# Tuning a nanobody against a Rahnella copper-binding protein

The target is a copper-binding protein from Rahnella, possibly a single domain of it.

Target sequence: MDGHTMAMENVQTYESEGVITQWQSDRVGISHHAIPALKWPAMTMNFRLPPEIAANSLPAGTPVAFSFVKTDTAYQLLTLTPLKR

Starting nanobody: QVQLQESGGGLVQPGGSLRLSCAASGFTFSSHPMSWVRQAPGEGREWVSYISDDGDMLYYADSVKGRFTIARDNVKNTLYLLMDSLKSDDTAVYYCARFKEKLPGYLRDESYDVWGQGTQVTVSS

All structures and binding outcomes here are computed, not measured.

## Round 1

Q: The starting nanobody, numbered sequentially like the target, is the first template. In its CDR2 loop, Leu58 shares a backbone hydrogen bond with target Thr73 and rests against Thr73, Ala74 and Tyr75, while Tyr59 grazes target Asp72. What does L58D/Y59H do?

A: The variant is predicted to bind worse and has no reliable pose. Placing a charge where leucine packed may be costly, but either mutation could be responsible.

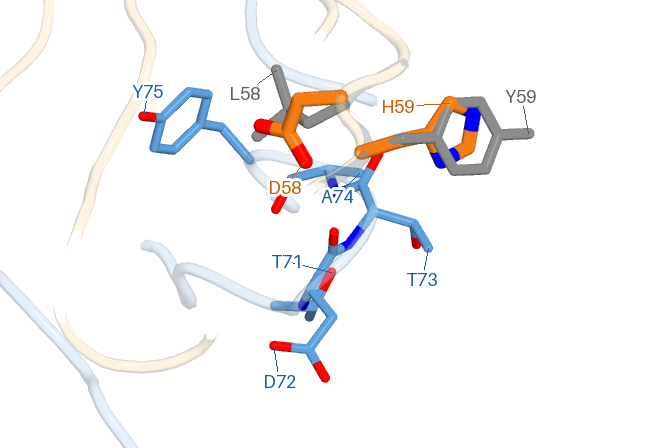
L58D/Y59H is overlaid on the template's pose near target Thr71 to Tyr75, with old side chains gray, new ones orange and target residues blue. Here and below, any dashes link polar atoms that lie close in one sampled model; the text goes by what most predictions agree on, which may be fewer bonds.

## Round 2

Q: How does L58F, which keeps the side chain hydrophobic, fare against target Thr73, Ala74 and Tyr75?

A: It is a poorer predicted binder, and its placement is uncertain. Hydrophobicity alone seems insufficient, perhaps because a rigid ring fits this surface less well.

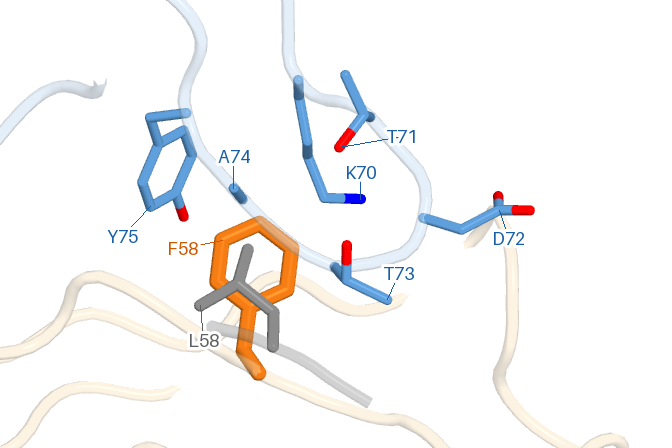
L58F is shown beside target Lys70 to Tyr75.

## Round 3

Q: Binder Tyr59 only brushes target Asp72. What happens when Y59V removes its ring?

A: Predicted binding is about the same, and the template stays. The ring seems to contribute little, though the variant's contacts cannot be assigned reliably.

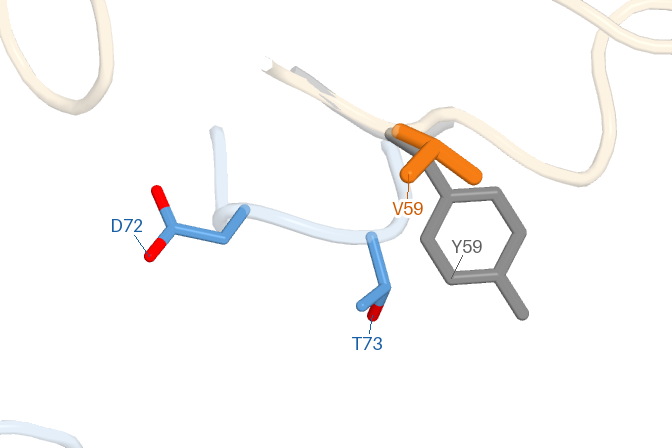
Y59V is shown with target Asp72 and Thr73.

## Round 4

Q: In CDR2, Asp54 forms a salt bridge with target Arg27 and a backbone hydrogen bond to Asn46. What follows from D54Y/L58D, which also replaces the leucine lying against target Thr73 to Tyr75?

A: This is expected to be a weaker binder, with no dependable pose. Both designs carrying Asp58 have lost ground, but neither isolates it.

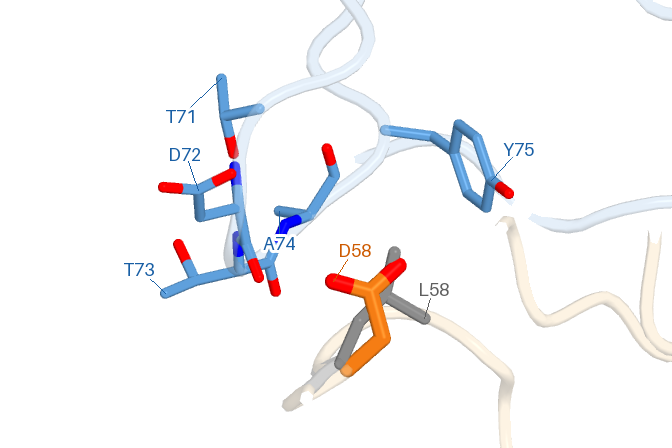
L58D is overlaid on the template's pose near target Thr71 to Tyr75.

## Round 5

Q: CDR2's Gly55 lightly touches target Asn46 and Tyr75, and binder Leu58 leans on that same tyrosine. What does G55N/L58I do?

A: It is inferior by the score, and its contacts are uncertain. Isoleucine branches closer to the backbone than leucine, and asparagine needs more room than glycine. Either might disturb the loop.

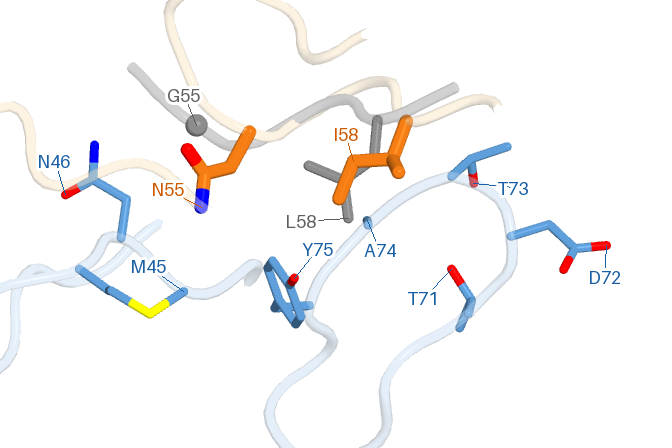
G55N/L58I is shown with target Met45, Asn46 and Thr71 to Tyr75.

## Round 6

Q: CDR2's Asp56 makes a salt bridge with target Arg27 and a backbone hydrogen bond to Arg48. What happens when D56L removes the charge?

A: The design is predicted to bind far better and becomes the template. Leu56 keeps the backbone bond and packs against target Arg27, Asn46 and Arg48. Arginine has a hydrocarbon stalk beneath its charged tip, and covering such surfaces may be worth more here than a salt bridge that competes with water.

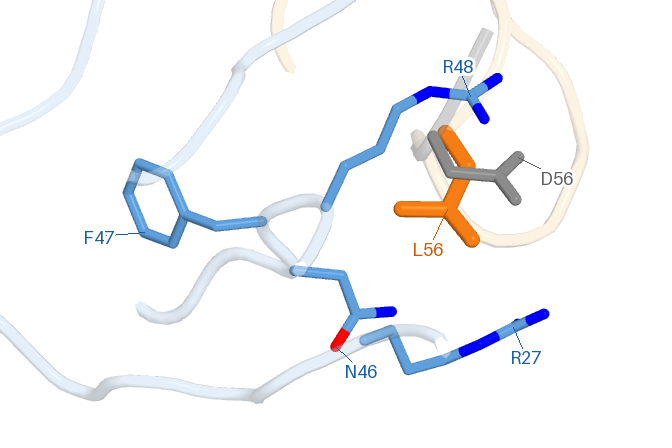
D56L is shown with target Arg27 and Asn46 to Arg48.

## Round 7

Q: Binder Leu58 still lies against target Thr73, Ala74 and Tyr75. How does L58N, similar in size but polar, compare?

A: It is expected to be a much weaker binder and cannot be placed reliably. Asparagine is neutral, so losing nonpolar packing appears harmful even without adding a charge.

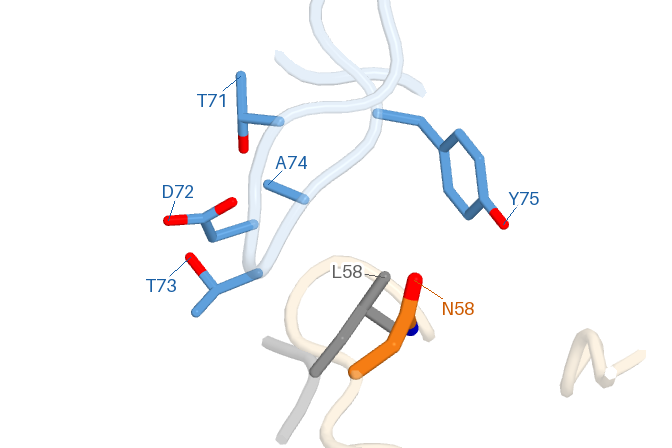
L58N is shown beside target Thr71 to Tyr75.

## Round 8

Q: G55I/L58K enlarges the glycine beside target Asn46 and Tyr75 and puts a positive charge where leucine meets target Thr73 to Tyr75. What results?

A: The pair is far inferior by the score, with no trustworthy pose. Crowding at position 55 and poorer packing at 58 are both plausible, but cannot be separated.

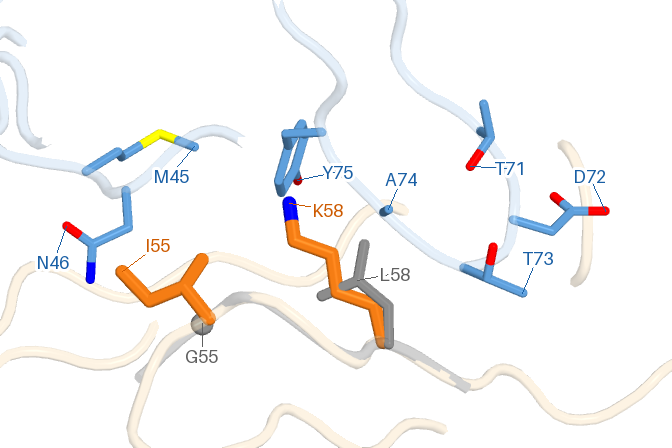
G55I/L58K is overlaid on the template's pose near target Met45, Asn46 and Thr71 to Tyr75.

## Round 9

Q: Binder Leu56 nestles against target Arg27, Asn46 and Arg48. What does the larger side chain of L56W bring?

A: It gives a much poorer predicted binder. Trp56 retains the backbone bond and touches both target arginines, but meets Asp26 in place of Asn46. Its broad ring probably fits less neatly than leucine.

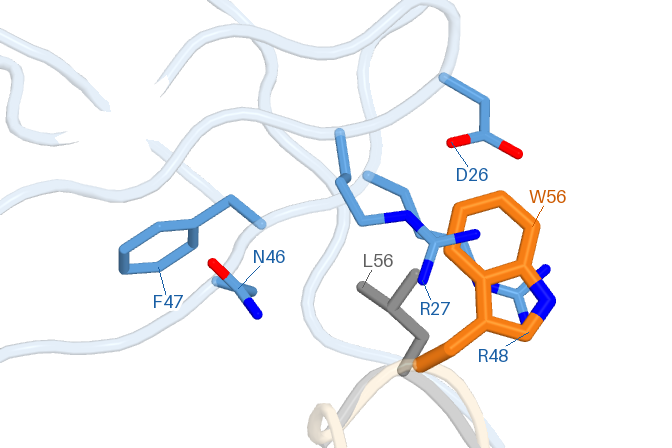
L56W is shown with target Asp26, Arg27 and Asn46 to Arg48.

## Round 10

Q: What about L56Y, which puts a single ring where leucine contacts target Arg27, Asn46 and Arg48?

A: It is predicted to bind worse than the template. Like tryptophan, Tyr56 lies against target Asp26, Arg27 and Arg48 and keeps the backbone bond. Aromatic rings often pair well with arginine, yet this site seems to prefer something more compact.

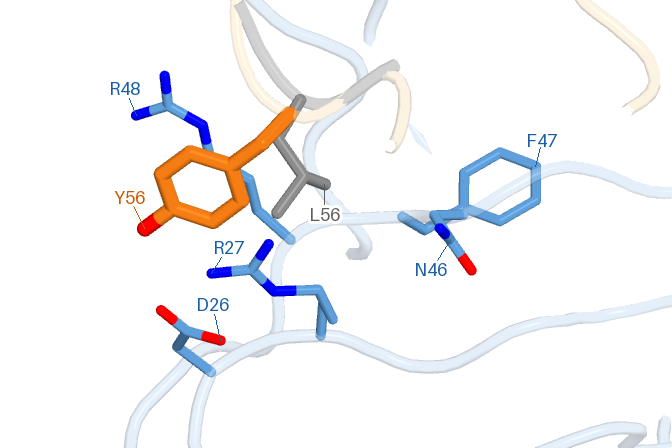
L56Y is shown with target Asp26, Arg27 and Asn46 to Arg48.

## Round 11

Q: L58M offers a flexible, nonpolar chain to leucine's partners, target Thr73, Ala74 and Tyr75. How does it fare?

A: It is inferior by the score. Met58 keeps those contacts and the backbone bond, while binder Tyr59 gains packing with target Thr73, and binder Ala71 with target Trp40. The contacts do not explain the decline, though leucine's particular shape may matter.

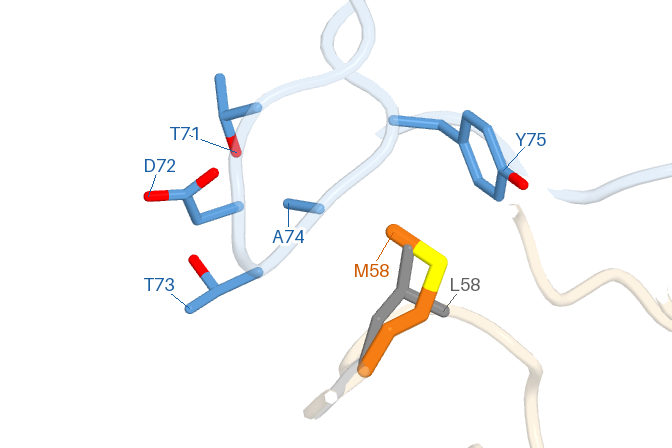
L58M is shown beside target Thr71 to Tyr75.

## Round 12

Q: Binder Gly55 makes only glancing contact with target Asn46 and Tyr75. What does G55V do alone?

A: The variant is expected to be a weaker binder. Val55 packs against target Met45, Asn46 and Tyr75, and binder Asp54 and Ala71 gain packing with target Arg27 and Trp40, respectively. Binder Leu56, however, loses target Asn46. Valine may strain a loop shape that glycine permits, outweighing the added contacts.

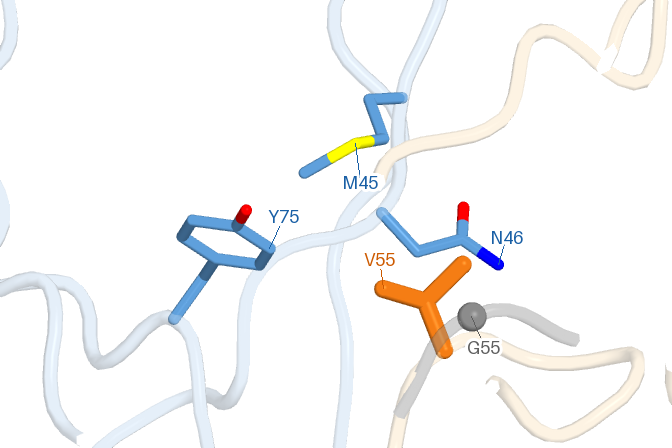
G55V is shown with target Met45, Asn46 and Tyr75.

## Round 13

Q: Binder Leu56 touches target Asn46 and the positively charged Arg27 and Arg48. What happens with the negative charge of L56E?

A: It is predicted to bind far worse, and its pose is uncertain. As with the original aspartate, charge attraction apparently cannot replace leucine's packing.

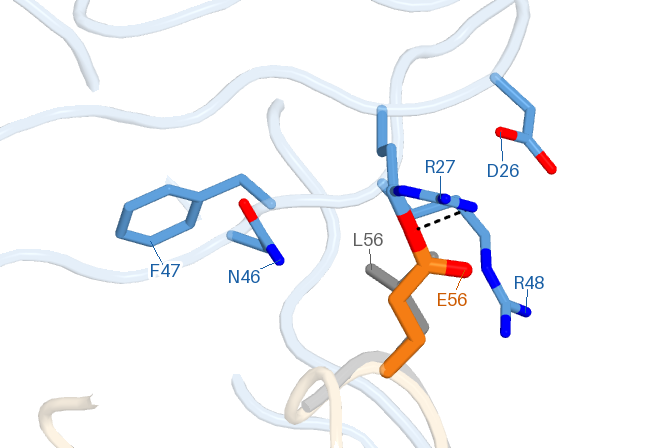
L56E is shown with target Asp26, Arg27 and Asn46 to Arg48.

## Round 14

Q: Binder Asp54 still has its salt bridge to target Arg27, while CDR2's Met57 skims target Arg48 and Thr73. What does D54V/M57R do?

A: This is expected to be a stronger binder, and both mutations join Leu56 in the template. Val54 packs against target Arg27 and preserves the backbone bond to Asn46, while Arg57 makes the same faint contacts as methionine. The exchange of a salt bridge for packing echoes D56L, but neither mutation can be credited alone.

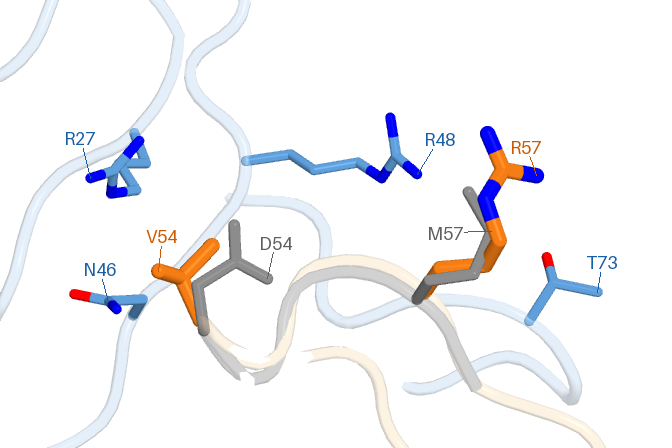
D54V/M57R is shown with target Arg27, Asn46, Arg48 and Thr73.

## Round 15

Q: Binder Val54 and Leu56 now both rest on target Arg27, with the leucine also reaching Arg48. How does V54D/L56E compare?

A: It is a far poorer predicted binder. Asp54 regains the salt bridge, and both backbone bonds persist. Glu56 touches target Arg27 but loses packing with Arg48 and sits near the negative Asp26. Repulsion there may contribute, consistent with L56E alone.

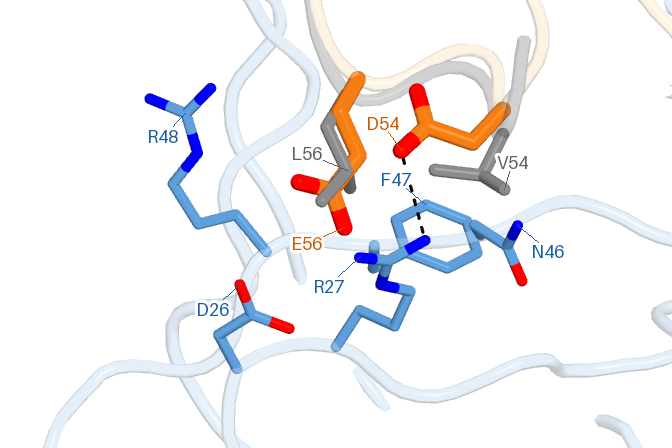
V54D/L56E is shown with target Asp26, Arg27 and Asn46 to Arg48.

## Round 16

Q: What happens when V54L lengthens the side chain resting on target Arg27?

A: The score is essentially unchanged, so Val54 stays. Leu54 keeps that packing and the backbone bond to target Asn46, and binder Leu82 gains contact with target Lys39. Either aliphatic residue seems acceptable here.

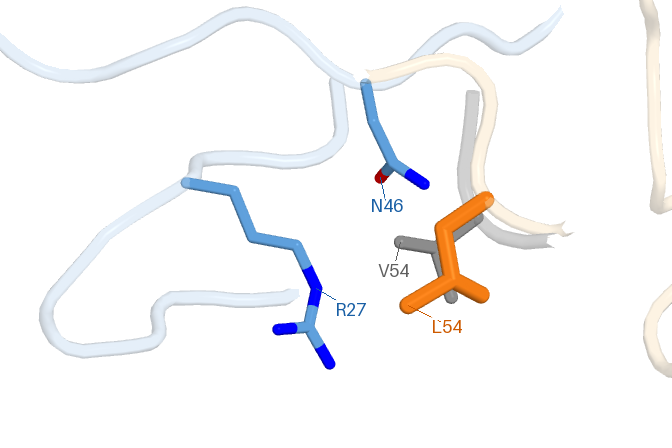
V54L is shown with target Arg27 and Asn46.

## Round 17

Q: L56R puts a long, positive side chain where leucine meets target Arg27 and Arg48. What is the effect?

A: It is predicted to bind much worse, with no reliable placement. Repulsion from those arginines probably compounds the loss of leucine's fit.

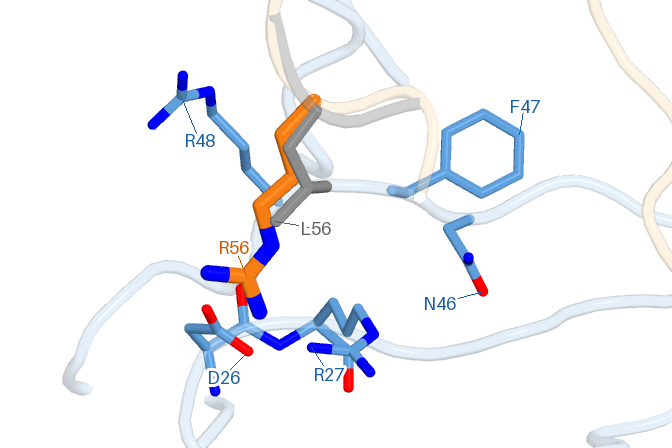
L56R is overlaid on the template's pose near target Asp26, Arg27 and Asn46 to Arg48.

## Round 18

Q: Binder Tyr59 remains in slight contact with target Asp72. What does Y59R do?

A: The variant is a better predicted binder and becomes the template. Arg59 also only grazes target Asp72, so direct contacts do not explain the gain. Longer-range attraction between opposite charges is possible, although no salt bridge is modelled.

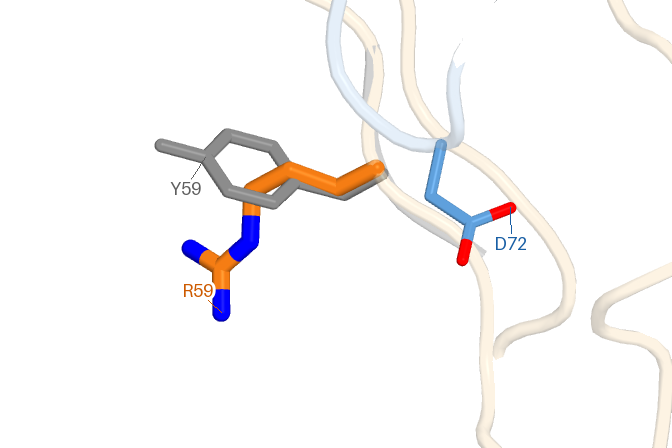
Y59R is shown with target Asp72.

## Round 19

Q: Ser111, in the binder's CDR3, has no consistent contact with the target. How does S111N fare?

A: It is predicted to bind about as well, and the template keeps serine. Asn111 finds no lasting target partner either, which likely explains the indifference.

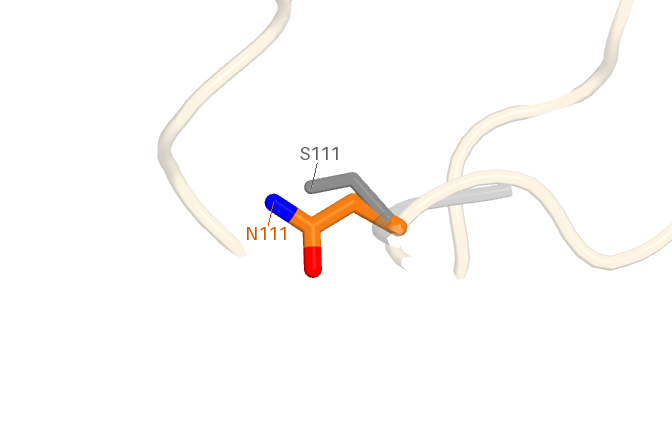
S111N is shown with no target residue close enough to draw.

## The resulting design

The best design carries D54V/D56L/M57R/Y59R and is expected to be a far stronger binder than the starting nanobody.

Final sequence: QVQLQESGGGLVQPGGSLRLSCAASGFTFSSHPMSWVRQAPGEGREWVSYISDVGLRLRYADSVKGRFTIARDNVKNTLYLLMDSLKSDDTAVYYCARFKEKLPGYLRDESYDVWGQGTQVTVSS

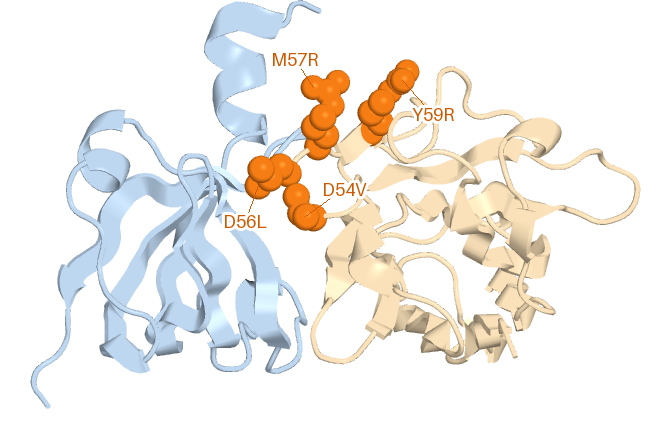
The final complex shows the target in pale blue and the binder in pale orange, with side chains that differ from the start as orange spheres.

## What the predictions favor

Much of the modelled interface uses the nanobody's framework, where no mutations are tested. Binder Ser17, Arg19, Leu82 and Asp84 surround target Lys39, with Asp84 supplying a salt bridge. Binder Thr69, Asp73, Val75, Lys76 and Tyr80 line target Trp40 to Thr44. Binder Tyr60 and Lys65 meet target Asp72, and the backbone of binder Ile70 hydrogen-bonds to target Tyr75.

In CDR2, the predictions favor compact aliphatic side chains alongside backbone hydrogen bonds: valine or leucine at 54 against target Arg27, leucine at 56 against target Arg27 and Arg48, and leucine at 58 against target Thr73 to Tyr75. They also favor glycine at 55 and arginine at 59, near target Asp72. Arginine at 57 is carried along without separate evidence of benefit.

They disfavor charged or aromatic residues at binder position 56, added bulk at 55, and every tested replacement for Leu58. Around the target's two arginines, well-fitted nonpolar packing is predicted to serve better than an opposite charge.